The starting design is a 122-residue nanobody that sits on a patch of loop, strand and helix on a ribosomal-protein-alanine N-acetyltransferase from Eubacteriales. All structures and binding outcomes here are computed, not measured.

Target sequence: MRVYKDKKLTKVVCNNCGKNIKVNNSTIEEGVFFADYKWGYFSKKDGREDTFDLCEKCYDEITEKFLYKINTKNYTELL

Starting nanobody: QVQLQESGGGLVQAGGSLRLSCAASGTIGRISYEGWYRQAPGKERELVAGINNRGDTDYADSVKGRFTISRDNAKNTVYLQMNSLKPEDTAVYYCAVDLVPEDDPTKPSEYWGQGTQVTVSS

Predicted starting complex, target first:
Amino acid sequence: MRVYKDKKLTKVVCNNCGKNIKVNNSTIEEGVFFADYKWGYFSKKDGREDTFDLCEKCYDEITEKFLYKINTKNYTELL
Amino acid sequence: QVQLQESGGGLVQAGGSLRLSCAASGTIGRISYEGWYRQAPGKERELVAGINNRGDTDYADSVKGRFTISRDNAKNTVYLQMNSLKPEDTAVYYCAVDLVPEDDPTKPSEYWGQGTQVTVSS
């Protein structure tokens, strides 16, 4: 979850475990998974947008329980 | 609703140790995160150590291996054990807690202590 003060990001919290993600000068300085999803026409949740954050540990714990593995590609940073 | 009282600060020589305590009182709801923060003059407040509702700890790189956060749930108290103190650790130390509000669990209620001074002399 994300908290803003005077339109600046001040806090990012893992929705699953409460861990505070490192934020410095409105910049996130720690790994975090940000979900932002708008449910579409065929959903019972049509017109609903859900947002949440997961720390890396919680992301790994959740995704390791998937029946099928997530697809993973590793990239070399170009800049 | 929640009051936080820091204690254990003071003056210590480099290489010394201090133990900070943060006692919570008042109407204490569901705690999701407890943290120690510090602020030196002219600098921004930074997270030093934190502990989540599952007992997982995290630390700033500058204190890792020297500082230990712990929690006593029976006393509603969080501790910061500070070993091998350096002059760079000189700051006001604050404790903070996040509560999960029962009426709006989509955002934390954040509470801060008044701070305790830690001064490390060379």

Numbering runs sequentially along each chain, not by an antibody scheme. Y33 of CDR1 lies against target loop residues G18, K19 and N20. In CDR2, N52 and R54 rest on target C17, while R54, D56 and D58 form salt bridges with target E61, K57 and K19, respectively. R54 also comes near the like charge of target K57. In CDR3, D98 and E110 both pair with target K11, D98 hydrogen-bonds to target N20, and P108 leans on target M1.

The first mutant is N52Q+R54L+D58W+T106S. It alters both residues resting on target C17, the partners of target E61 and K19, and a threonine that grazes target M1. The combination appears to impair predicted binding severely, and the starting design stays. No reliable pose emerges. Losing salt bridges is a plausible cause, but the replacements cannot be judged separately.

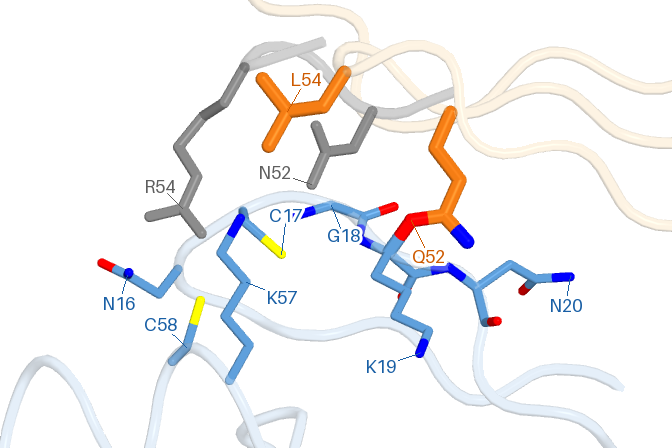
N52Q and R54L are shown near target C17, K19 and K57, with old side chains gray, new ones orange and target residues blue. Dashes in these pictures mark polar contacts in a single prediction; the text follows the consensus of the predictions, so the two can differ.

In N53R+R54L+K107A+S109K, the arginine paired with target E61 is again replaced. Binder N53 and K107 only brush target C17 and M1, respectively, and S109 has no lasting contact. The change seems to hurt badly in the prediction, which cannot settle on a placement. The shared R54L is a suspect, though neither mutant isolates it.

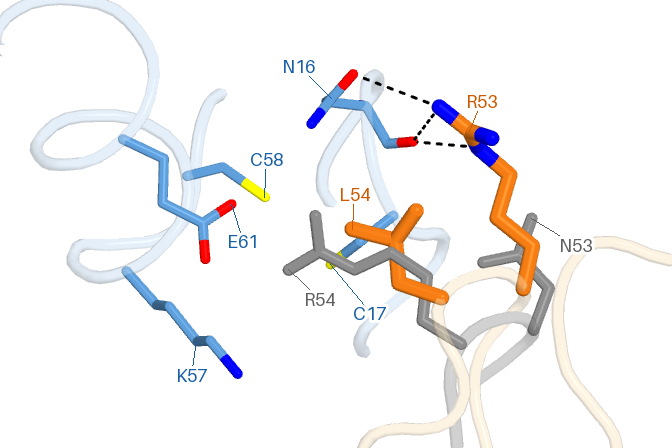
R54L and N53R are drawn with target N16, C17, K57 and E61.

S32F+Y33H+D56N+T106I changes the ring on the target's G18 to N20 loop and the acid paired with target K57. It also changes S32, which skims target C17 and G18, and T106 near target M1. Binding is expected to fall far below that of the starting design. The pose is uncertain, and a smaller ring, a lost charge or extra bulk could each contribute.

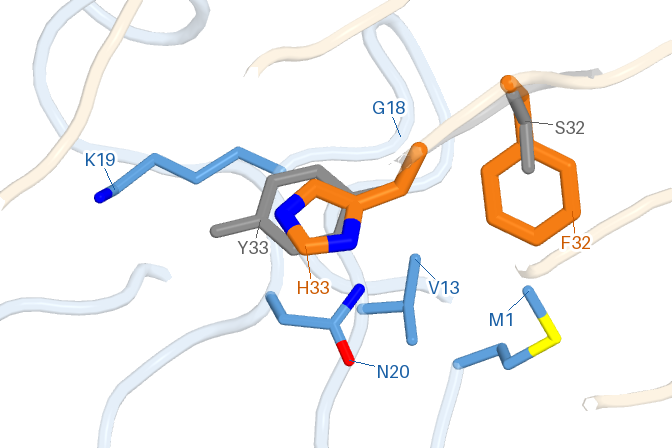
Y33H and S32F are laid onto the earlier design's pose, beside target G18, K19 and N20.

N53Y replaces only the CDR2 asparagine that brushes target C17. This mutant is predicted to bind more strongly than the starting design and becomes the best design so far. Y53 lies against target C17 and hydrogen-bonds to the backbone of target N16. Binder N52 gains a hydrogen bond to the target C17 backbone, while R54 loses its packing on that residue. The larger side chain probably seats CDR2 more snugly on the loop, whose backbone offers polar partners.

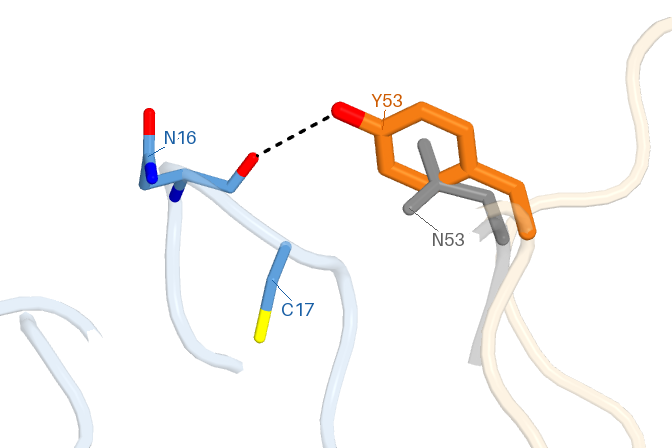
N53Y is shown with target N16 and C17.

With Y53 carried forward, R54M replaces the arginine that pairs with target E61. Predicted binding worsens sharply, leaving no dependable pose. Methionine keeps much of the length but none of the charge, which suggests that the positive end of R54 is what matters. That also fits both mutants containing R54L.

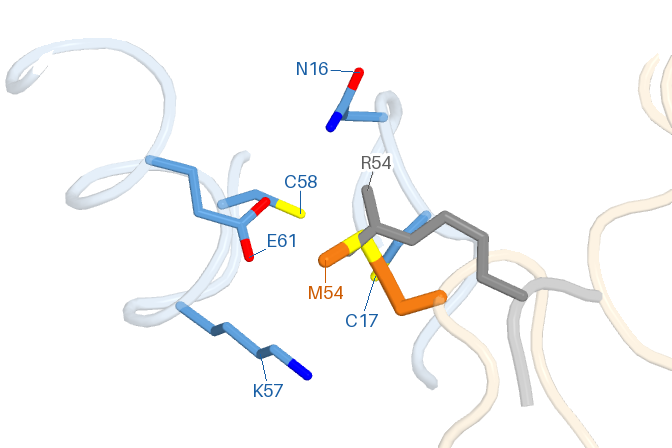
R54M appears among target N16, C17, K57 and E61.

E110Q turns a CDR3 acid paired with target K11 into its amide. It appears to impair modelled binding greatly, and the nanobody has no clear placement. Since glutamine is almost the same shape, the lost charge is the likely cause. Binder D98 apparently cannot compensate.

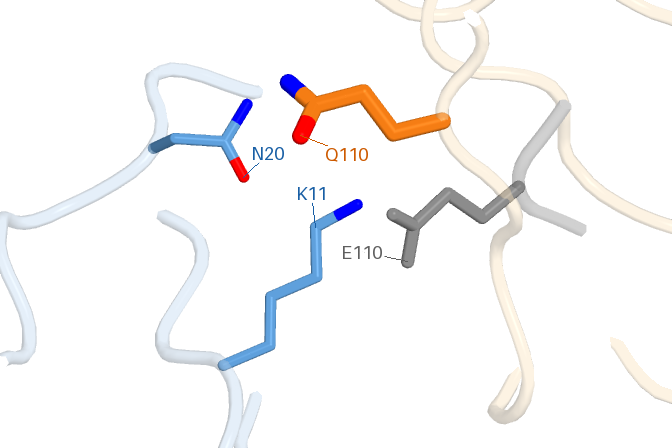
E110Q is drawn beside target K11 and N20.

S32A removes the hydroxyl from the serine that skims target C17 and G18. The change seems to hurt predicted binding a great deal, and no trustworthy pose results. Such faint contacts do not explain the loss, although the hydroxyl might help shape CDR1.

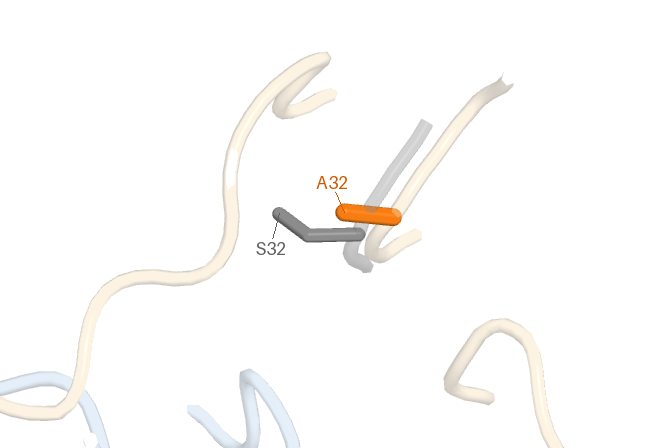
S32A is laid onto the earlier design's pose, with no target residue close enough to draw.

S32N puts a larger polar side chain at the same lightly touching position. Binding is expected to drop steeply relative to the best design so far, again without a settled pose. Polarity alone seems insufficient, so the position may need both the small size and the hydroxyl of serine.

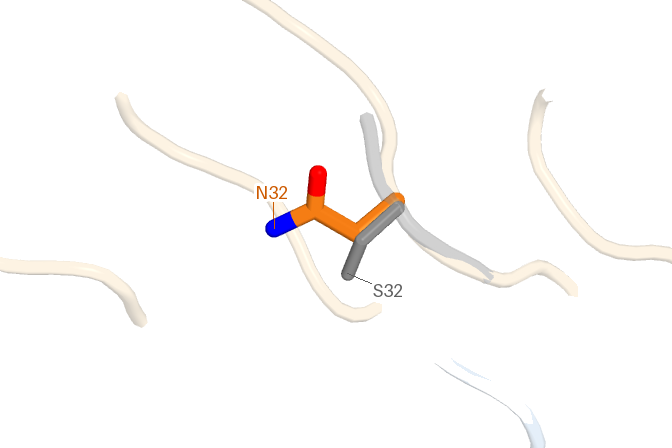
S32N is overlaid on the earlier design's pose, with no target residue in drawing range.

S32H+Y33W+N52L+D58E changes that serine, the ring on the target loop, the asparagine bonded to the target C17 backbone, and the aspartate that pairs with target K19 near target E30. The mutant is computed to bind far more weakly than the best design so far, and its contacts cannot be read reliably. Crowding at the loop or the lost hydrogen bond could be responsible, and both single replacements of S32 were already costly.

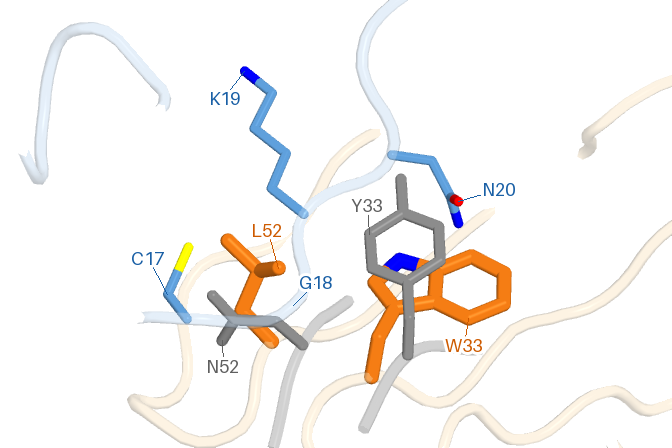
Y33W and N52L are shown against target C17, G18, K19 and N20.

Y53K replaces the tyrosine that lies on target C17 and bonds to the target N16 backbone. Modelled binding worsens greatly, and the pose becomes uncertain. A flexible, charged chain probably cannot reproduce the flat packing surface of tyrosine. Neutral asparagine was tolerated here, so the charge itself may be unwelcome.

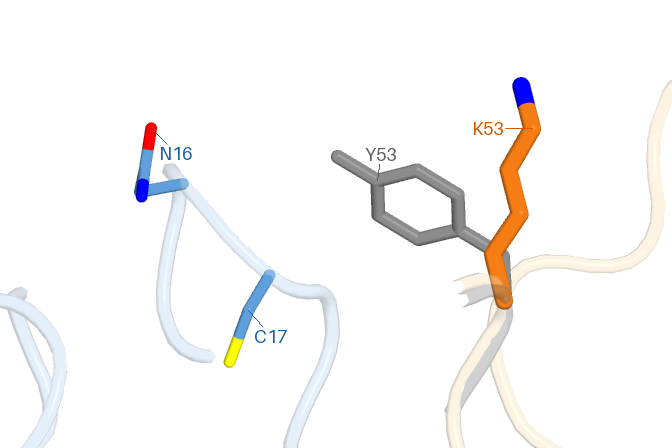
Y53K is laid onto the earlier design's pose, next to target N16 and C17.

D98W puts tryptophan in place of the aspartate that engages target K11 and N20. It appears to impair predicted binding severely, with no convincing placement. An indole cannot make the salt bridge and may also be too bulky for this polar spot.

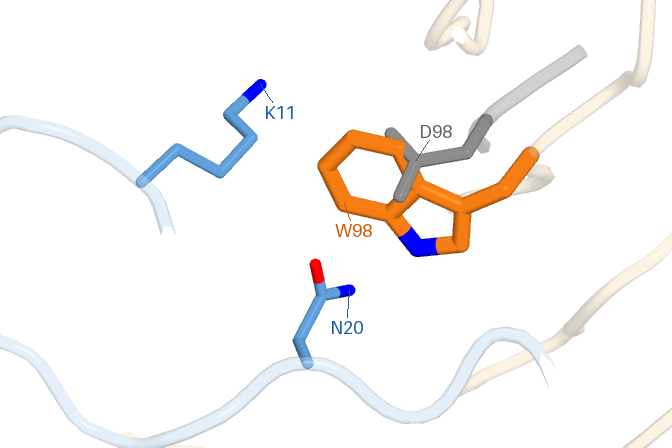
D98W is drawn with target K11 and N20.

Y33V+D98E+P105L+P108K removes the ring from the target loop and lengthens the acid at target K11 and N20. It also replaces P105, which has no stable contact, and P108, which now rests on target M1 and K11. The change seems to hurt heavily in the model, and no pose is well supported. Lost packing or a lysine placed near target K11 could be at fault, but the effects are entangled.

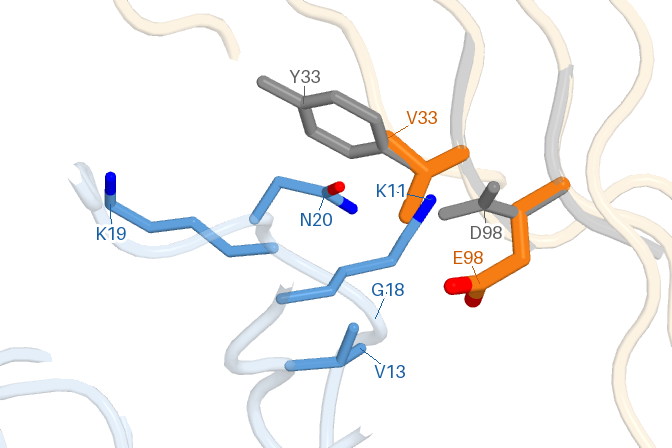
Y33V and D98E are overlaid on the earlier design's pose, near target K11, G18, K19 and N20.

P108L changes only the proline resting on target M1 and K11. Binding is expected to increase, and this mutant, carrying N53Y+P108L, becomes the best design so far. L108 keeps those contacts and also reaches target V3. Leucine probably covers more of the nonpolar surface formed by the methionine, the valine and the aliphatic stem of the lysine.

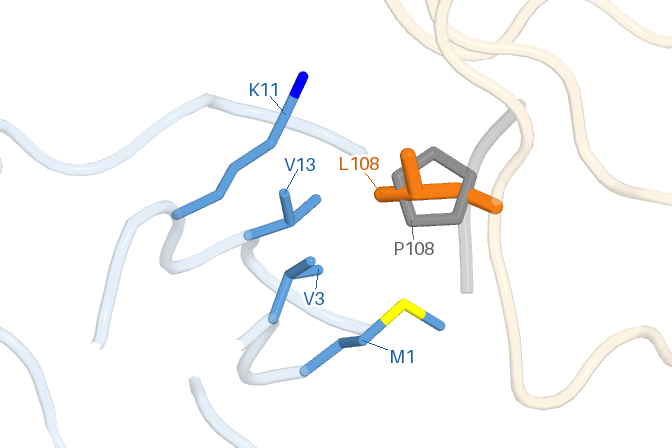
P108L is shown with target M1, V3, K11 and V13.

V100I enlarges a CDR3 residue that makes no persistent contact with the target. The mutant is predicted to bind about as strongly as the best design so far, and the replacement is not kept. I100 finds no steady partner either, which probably explains the indifference.

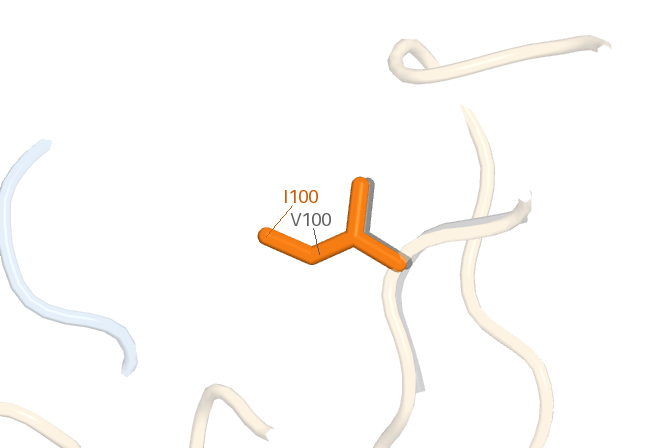
V100I is shown with no target residue near enough to draw.

L108H replaces the leucine lying on target M1, V3 and K11. Computed binding worsens drastically, and the placement is no longer reliable. A polar imidazole presumably suits this greasy patch less well than leucine or proline. The poor result for the mutant containing P108K is consistent with that reading.

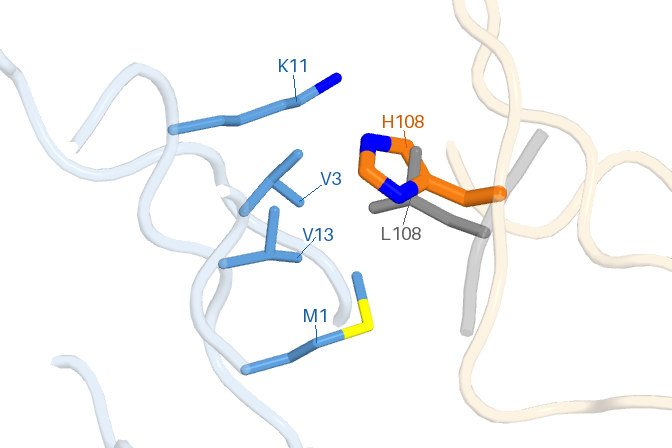
L108H is drawn beside target M1, V3, K11 and V13.

D56Y exchanges the aspartate paired with target K57 for an aromatic ring. It appears to impair predicted binding greatly. Here the pose is readable: Y56 lies against target K57, while binder R54 gains a hydrogen bond to target N16 and is no longer close to that lysine's charge. These gains apparently do not repay the lost salt bridge, a bridge that D56N would also have removed.

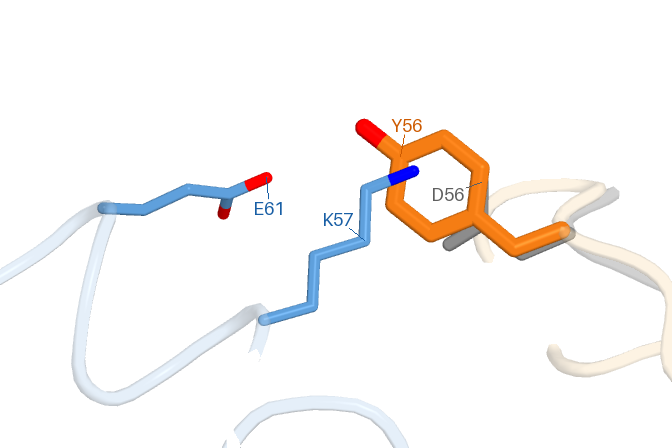
D56Y appears with target K57 and E61.

Y33F+L99V+P101D+S109Y removes the hydroxyl from the ring on target G18, K19 and N20, and changes three CDR3 residues that lack steady target contacts. The change seems to help predicted binding, and all four replacements are kept. F33 covers the same loop residues, while V99, D101 and Y109 still have no lasting partners. Binder D58 is again near the like charge of target E30, which is hardly favorable. The contacts do not explain the gain, and no single replacement can take the credit.

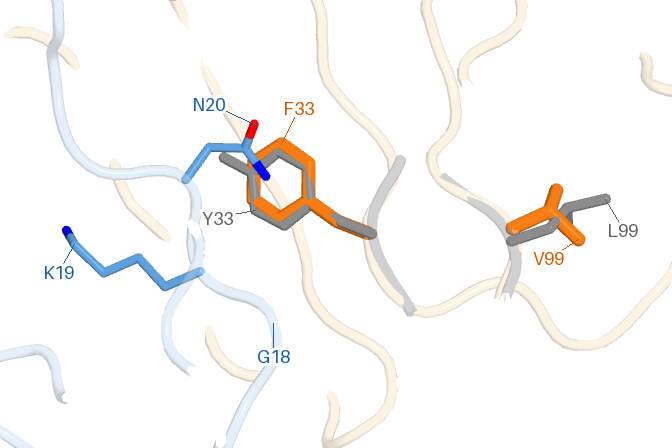
Y33F and L99V are shown with target G18, K19 and N20.

The best design overall is N53Y+P108L+Y33F+L99V+P101D+S109Y. It is predicted to bind far better than the starting design, with a confidently modelled interface. The original salt bridges all remain, and R54 again rests on target C17 near target K57. L108 touches target M1 and K11, although its contact with target V3 does not persist.

Final nanobody: QVQLQESGGGLVQAGGSLRLSCAASGTIGRISFEGWYRQAPGKERELVAGINYRGDTDYADSVKGRFTISRDNAKNTVYLQMNSLKPEDTAVYYCAVDVVDEDDPTKLYEYWGQGTQVTVSS

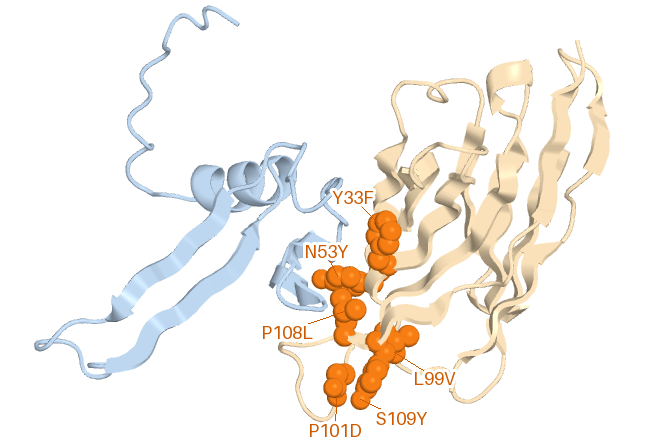
The whole final complex is shown with the target pale blue, the binder pale orange and the side chains that differ from the start as orange spheres.

For this target, the predictions favor a binder that packs closely on the N16 to N20 loop and matches the charges around it. On that loop they favor phenylalanine or tyrosine at binder position 33 and tyrosine at 53, with N52 alongside bonding to the target backbone. At binder position 108 they favor a nonpolar side chain against target M1 and K11, with leucine the best of those tried. The favored charges are R54 for target E61, D56 for target K57, and both D98 and E110 for target K11. D58 pairs with target K19, though it was never changed alone.

The predictions argue against trading those charges for neutral or bulky groups, placing lysine at binder position 53, or making position 108 polar. They also favor keeping binder S32, however slight its contact looks. The likeliest room for variation is at CDR3 positions 99 to 101 and 109, which have no steady hold on the target.